Mutations in a minibinder designed against a putative leucine-rich repeat protein

The target is a putative leucine-rich repeat, L domain-containing protein from fabids: MVASEFQIASILVALPKLRVLSLRCSNVLQEHLIAILDSLHDLEILNISHCLLMETLPPLPDRPPRRRVLTQIDPLILDKASRLKKFITCMRFFSCIMCQRARKDKGYMRWYRNEPGLWKEDEVNSLAP

The starting design is a 74-residue minibinder: NNNGGPTEASLRVKEMALRVFRSNGVPPKRVDQKYLRRMRRAVRDWEQGKISTDELVDRIAAQLKRVFEDAARQ

Computed backbone of the complex, before any changes:
């Protein structure tokens, strides 16, 4: 396994008592998001605003796995998320500065490390839209 | 020996951990650094092929749980 294929969201399915989860401005595989929604039964609030939501493409022989950035949230995910008290989303790459910033950072989120004076509170608030 | 600095995977795990803690009422400044160091070491072992992805997930999850346990005692 190489670091570029490691998805942070895969760890979260091991924490079944989480009630609040923000993946804001991060790199998320669709299959891991589905696993989160299926596994975290106590989850009440989920923020996926400004994420690079991706799917894994069918493998080709002798090539590493390929991924495609999604432009919309799959209706299956919307249905599974309907049980949540709050489901916060934004995927507007042409009109949202935060989506544009997250895309430029490739979902790494280094600029969200609570560096006071660089960012507005709403920009670093993990539950902000 | 950390002359090469943190790797991309190590930084992503740290950022995820701090965000999870903050979202659930544990500010980053209240997190004992030993848990972050243990997570960083687990990522290094995984990158070197010493442990599987499943083992990495288990080790990171264990440290996250302990941070929440410590926070509950405060």
């Amino acid at each position: 396994m190489v670091a570029s294929e490691f998805q942070i969201a895969s760890i979260l399915v091991a924490l079944p008592k989480l009630r609040v989860l923000s993946l804001r401005c991060s790199n998320v595989l669709q299959e891991h998001l589905i696993a989160i929604l299926d596994s975290l039964h106590d989850l009440e609030i989920l923020n996926i605003s400004h994420c690079l939501l991706m799917e894994t493409l069918p493998p080709l022989p002798d090539r590493p796995p390929r991924r495609r950035v999604l432009t919309q949230i799959d209706p299956l995910i919307l249905d599974k998320a309907s049980r949540l008290k709050k489901f916060i989303t934004c995927m507007r790459f042409f009109s949202c500065i935060m989506c544009q910033r997250a895309r430029k950072d490739k979902g790494y989120m280094r600029w969200y490390r609570n560096e006071p004076g660089l960012w507005k509170e709403d920009e670093v608030n993990s539950l902000a839209p | 020996n950390n002359n090469g600095g943190p790797t991309e995977a190590s930084l992503r795990v740290k950022e995820m951990a701090l965000r999870v803690f903050r979202s659930n009422g544990v500010p980053p400044k209240r997190v004992d650094q030993k848990y972050l160091r243990r997570m960083r070491r687990a990522v290094r072992d995984w990158e070197q092929g010493k442990i599987s992805t499943d083992e990495l997930v288990d080790r990171i999850a264990a440290q996250l749980k302990r941070v929440f346990e410590d926070a509950a005692r405060q």

The starting binder's three helices cover a largely hydrophobic site that includes target Phe6, Ile8, Ile11, Leu15, Leu18 and Val20, with further contacts at Tyr108, Met109, Arg113 and Ser126. All structures, gains and losses described here are computed, not measured. Each trial mutates the parent, meaning the best design so far.

Trial 1 combines L11M in helix 1 with E47Q in helix 2, and the likely result is worse binding. In the parent, binder Leu11 rests against target Arg113, while binder Glu47 has no lasting contact. The variant cannot be placed reliably on the target, so contacts do not explain the loss.

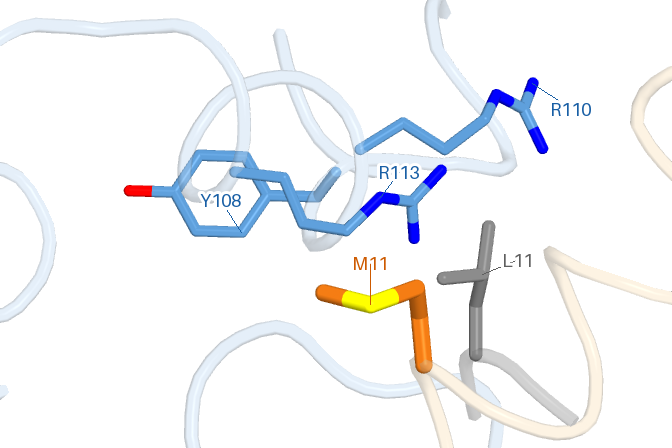
L11M near target Tyr108, Arg110 and Arg113, with the old side chain gray, the new one orange and target residues blue. The close-ups each come from a single predicted structure, whose polar contacts are dashed; the description keeps to bonds found in a majority of the models.

Trial 2 introduces E15D, S23R and F68D, which are predicted to leave a far poorer binder. Binder Glu15 only grazes the target, but Ser23 hydrogen-bonds to target Ser126 and Phe68 lies against target Leu18. No dependable pose emerges. A bulky arginine in a serine's space and a charge beside a leucine are both plausible causes.

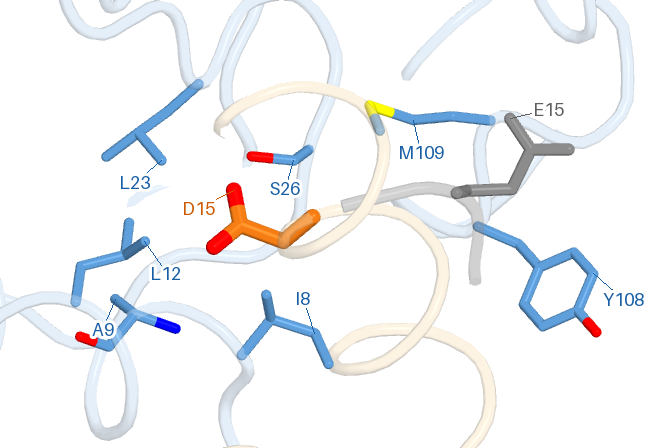
E15D, laid onto the parent's pose, near target Tyr108 and Met109.

With L11K, V13I and R22K in trial 3, the modelled hold on the target loosens. These helix 1 mutations alter the residue against target Arg113 and those brushing target Phe6 and Val124. Lysine might repel Arg113, but the variant's placement is too uncertain to tell.

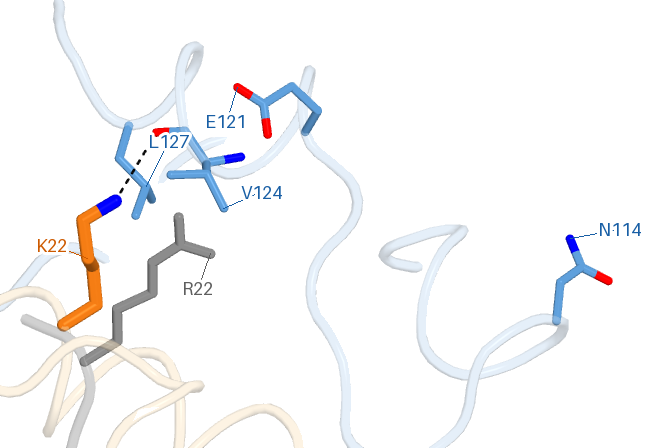
R22K near target Glu121, Val124 and Leu127.

For R12M, T53Y and L64I in trial 4, the prediction is better binding. Binder Met12 keeps the arginine's contact with target Tyr108 and adds Ile8, a good partner for a nonpolar chain. In helix 3, where threonine made no lasting contact, Tyr53 lies against target Phe6 and hydrogen-bonds to the Gln7 backbone. Binder Ile64 still meets target Leu15, while binder Trp46 loses target Ala3. The added packing probably explains the gain, though no mutation is isolated. All three are carried forward.

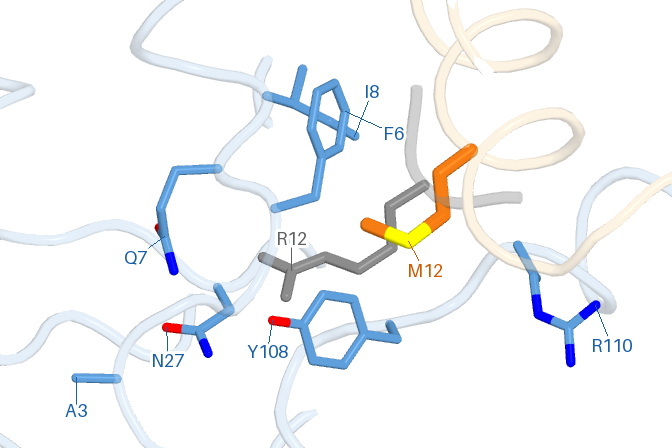
R12M near target Phe6, Ile8 and Tyr108.

Trial 5 pairs I60V with K65R in helix 3 and is predicted to improve on the parent. The smaller Val60 still reaches target Ile11. Binder Arg65 trades the lysine's packing against target Leu15 for a hydrogen bond to the Ala14 backbone, which lysine had made in the starting design. Arginine's long reach and multiple donors may make that bond easier to hold. Both mutations enter the parent.

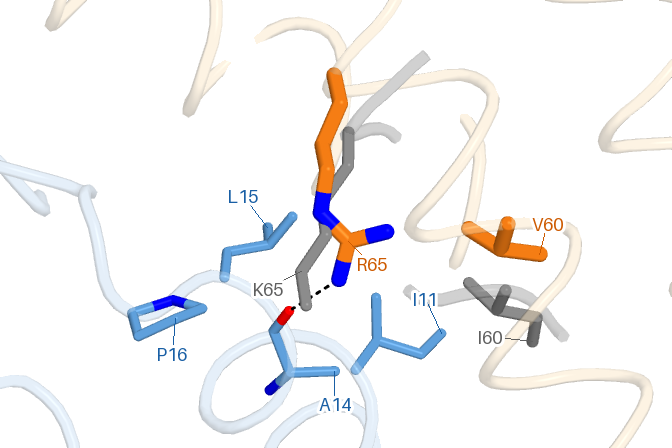
K65R and I60V near target Ile11, Ala14 and Leu15.

With M12L and R65V in trial 6, the binder's hold is expected to weaken. Binder Met12 now lies against target Phe6 and Ile8, whereas leucine meets Ser4 instead. Val65 cannot form the Ala14 bond and only skims target Leu15. Binder Val13, Trp46 and Leu56 all lose target Phe6, which new packing against target Gln7 apparently does not offset. The parent stands.

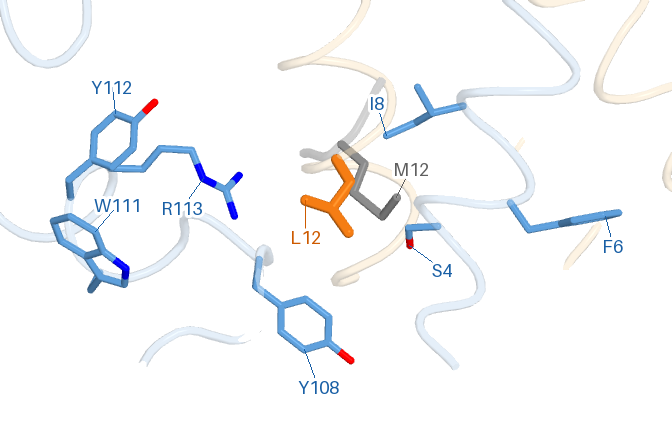
M12L near target Ser4, Phe6 and Ile8.

Trial 7 makes Y53L and A61K in helix 3, and much worse binding is likely. The parent's Tyr53 packs against target Phe6 and Ser10 and hydrogen-bonds to Ser10 and the Gln7 backbone, bonds that a leucine side chain cannot make. Lys61 puts a long, charged chain where alanine just reaches target Ala14 and Leu15. Either could be responsible, as the variant has no reliable pose.

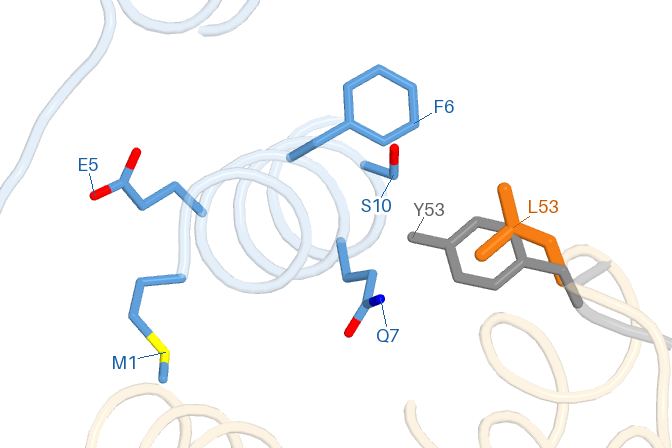
Y53L near target Phe6, Gln7 and Ser10.

In trial 8, K14V, E15D and P28L are predicted to give a poorer binder. Binder Val14 and, marginally, Leu28 reach target Trp119 from previously unengaged positions, and binder Arg19 gains target Leu23 and Met109. However, shortening Glu15 to aspartate exchanges target Trp111 for Met109. Losing that aromatic contact may outweigh the additions.

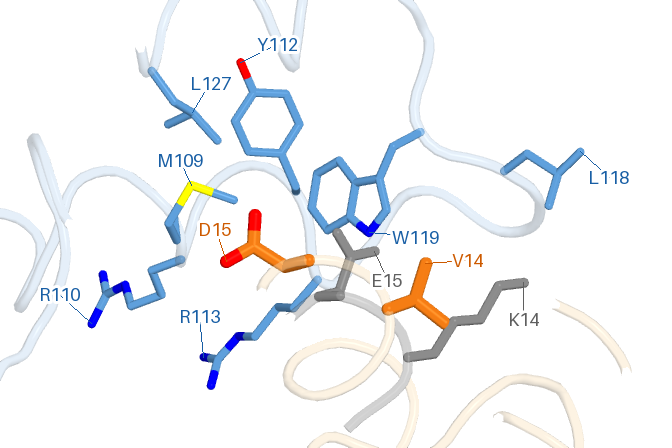
E15D and K14V near target Met109, Tyr112 and Trp119.

With N24Q and P28A in trial 9, the computed hold loosens greatly. Binder Gln24 keeps the asparagine's hydrogen bond to the target Val20 backbone, but its packing moves from Val20 to Leu18. Binder Arg22 gains target Leu127, and position 28 remains unengaged. These changes hardly explain so large a loss; removing a rigid proline from the binder's loop may contribute.

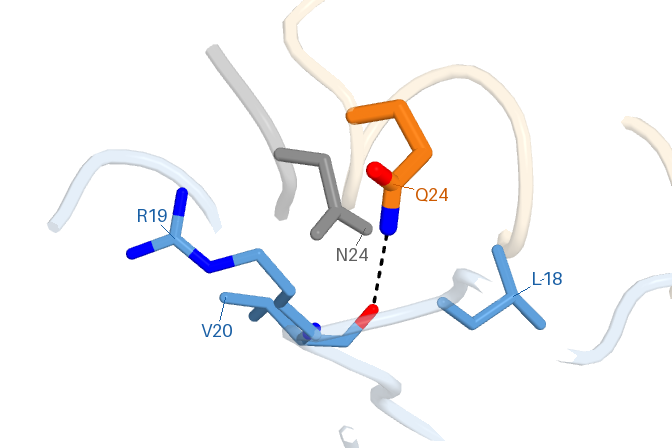
N24Q near target Leu18, Arg19 and Val20.

For M12S and R65Y in trial 10, the forecast is far worse binding. The small, polar Ser12 only grazes target Ser4 and Ile8, giving up methionine's hydrophobic packing. Binder Tyr65 lies against target Leu15 and Lys17 and bonds to the backbone of Lys17 instead of Ala14. These new contacts appear insufficient to replace the old ones.

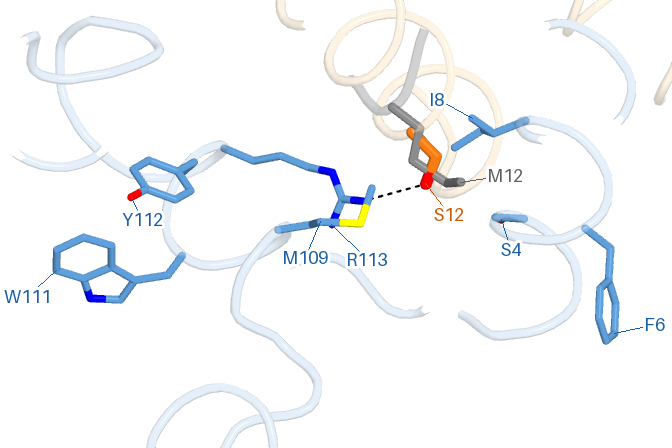
M12S near target Ser4, Phe6 and Ile8.

Trial 11 combines V20L, A61R and R65V, and is predicted to fall far below the parent. Binder Leu20 keeps the valine's contact with target Leu18. Arg61 gains packing against target Ala14 and hydrogen bonds to the Ser10 and Ile11 backbone, and binder Arg22 reaches target Val124. Yet Val65 again forfeits the Ala14 bond, and binder Tyr53 loses its packing against Ser10. The larger side chains may disturb a close fit despite the added bonds.

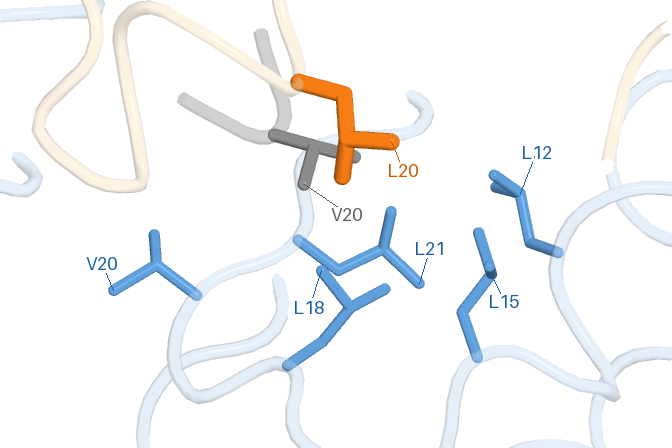
V20L near target Leu15, Leu18 and Val20.

With E15K, L18V and R65F in trial 12, the hold is expected to weaken sharply. The mutations reverse the charge beside target Trp111, shorten a binder residue with no lasting target contact, and remove the donor to the Ala14 backbone. The variant's pose is too uncertain to separate these effects.

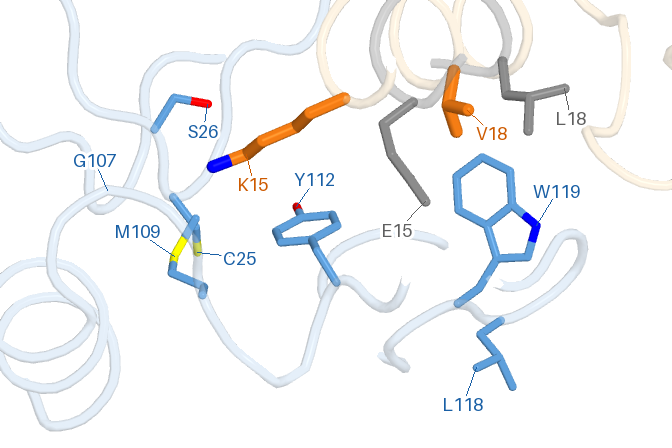
E15K and L18V near target Met109, Tyr112 and Trp119.

Trial 13 makes L11V and R65N, with worse binding as the likely outcome. Binder Leu11 is unengaged in this parent, whereas Val11 reaches target Tyr112. Binder Glu8 also gains Tyr112, and Met12 gains target Trp111. Asn65 only brushes target Leu15, suggesting that a polar side chain needs length to reach the Ala14 backbone.

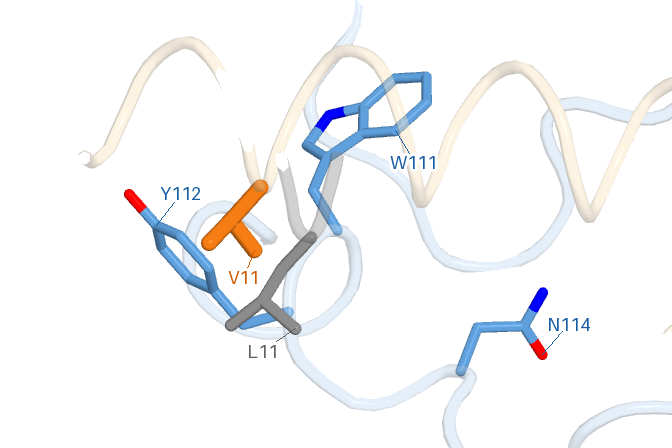
L11V near target Trp111, Tyr112 and Asn114.

In trial 14, L11H and K14Y are predicted to leave a weaker binder than the parent. Binder His11 gains contact with target Arg113, while Tyr14, like the lysine before it, finds no steady partner. The contacts offer no clear reason for the decline.

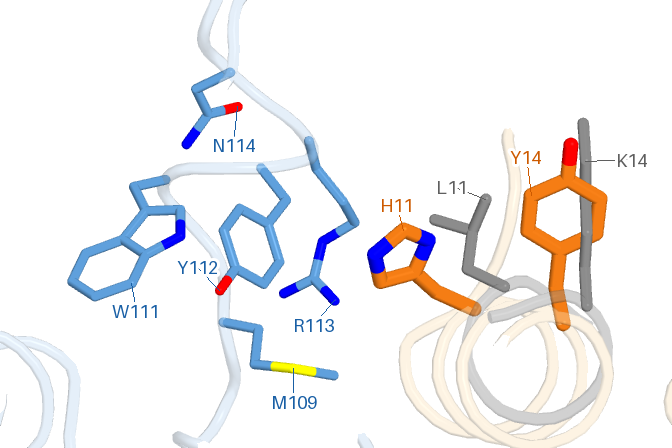
L11H and K14Y near target Tyr112 and Arg113.

With L11N and E15Y in trial 15, the modelled hold tightens. Binder Asn11 meets target Tyr112, and Tyr15 extends the glutamate's contact with target Trp111 to include Tyr112. Binder Met12 also gains Trp111. A ring plausibly suits this aromatic patch better than a carboxylate, though the two mutations are only tested together. Both are carried forward.

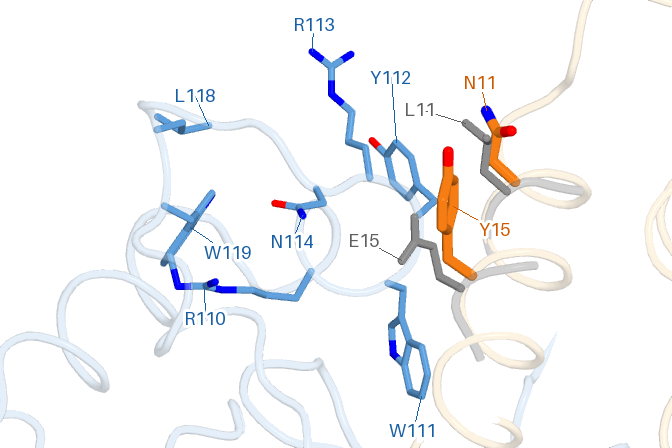
E15Y and L11N near target Trp111, Tyr112 and Arg113.

For M16R and N24M in trial 16, the prediction is much worse binding. The parent's Met16 nestles among target Ile8, Ile11, Leu12 and Trp111. Arginine instead hydrogen-bonds to target Gln7, Ser26 and the Asn27 backbone, while Met24 loses the bond to target Val20 and meets Leu18. The pose shifts: binder Phe68 gains target Leu15, but Met12 loses Ile8, and both Met12 and Tyr15 lose Trp111. The hydrophobic pocket probably cannot accommodate a charge.

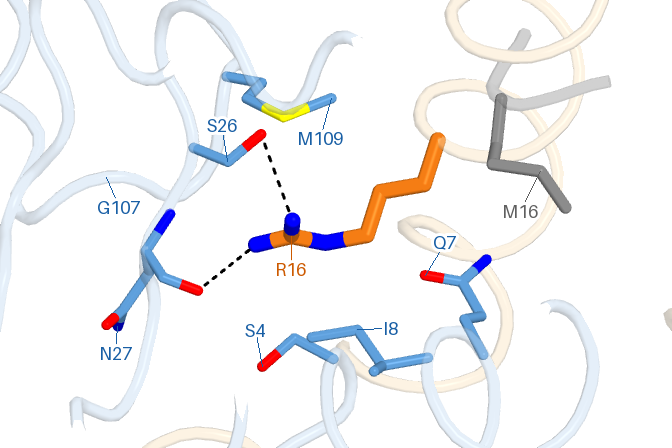
M16R near target Gln7, Ile8, Ser26 and Asn27.

Trial 17 pairs V20Q with N24S and is predicted to leave a far poorer binder. Glutamine brings a polar group to target Leu18, and serine may be too short to keep the asparagine's bond to the target Val20 backbone. Both explanations are tentative, since no reliable pose is found.

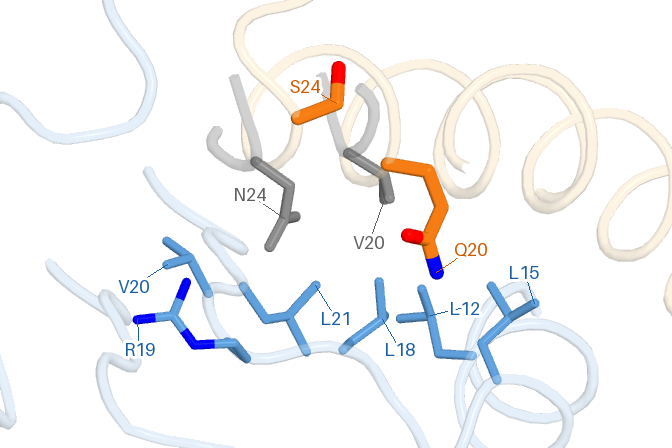
V20Q and N24S, laid onto the parent's pose, near target Leu18 and Val20.

The best design is that of trial 15, carrying L11N, R12M, E15Y, T53Y, I60V, L64I and K65R. It has a confidently modelled interface and is predicted to bind far better than the start: NNNGGPTEASNMVKYMALRVFRSNGVPPKRVDQKYLRRMRRAVRDWEQGKISYDELVDRVAAQIRRVFEDAARQ

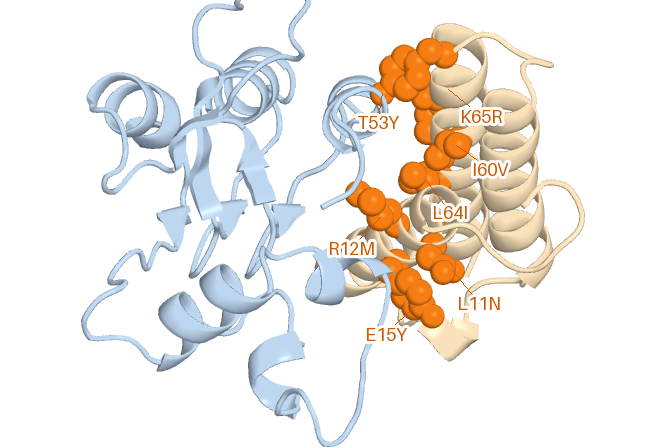
The final complex, with the target pale blue, the binder pale orange and side chains that differ from the start as orange spheres.

For this target, the predictions favor a hydrophobic center on binder helices 1 and 3, although every preference comes from mutations made in combination. In helix 1, flexible, nonpolar Met12 and Met16 cover target Ile8 and Trp111, aromatic Tyr15 and the smaller Asn11 meet Tyr112, and compact Val20 meets Leu18. In helix 3, Tyr53 supplies a ring for target Phe6 and a hydroxyl for hydrogen bonding, while Val57, Val60, Ile64 and Phe68 cover target Ile11, Leu15 and Leu18. Around this center, the favored polar groups are binder Arg19, bonding to the backbone of target Ser22, Arg24 and Arg110; Ser23, to Ser126; Asn24, to the Val20 backbone; and Arg65, to the Ala14 backbone.

The predictions argue against charge at binder positions 16 and 68, aspartate or lysine at 15, long basic side chains at 23 and 61, and replacing Met12, Val20, Asn24, Tyr53 or Arg65. New peripheral contacts are not favored when they come at the cost of the central packing or these hydrogen bonds.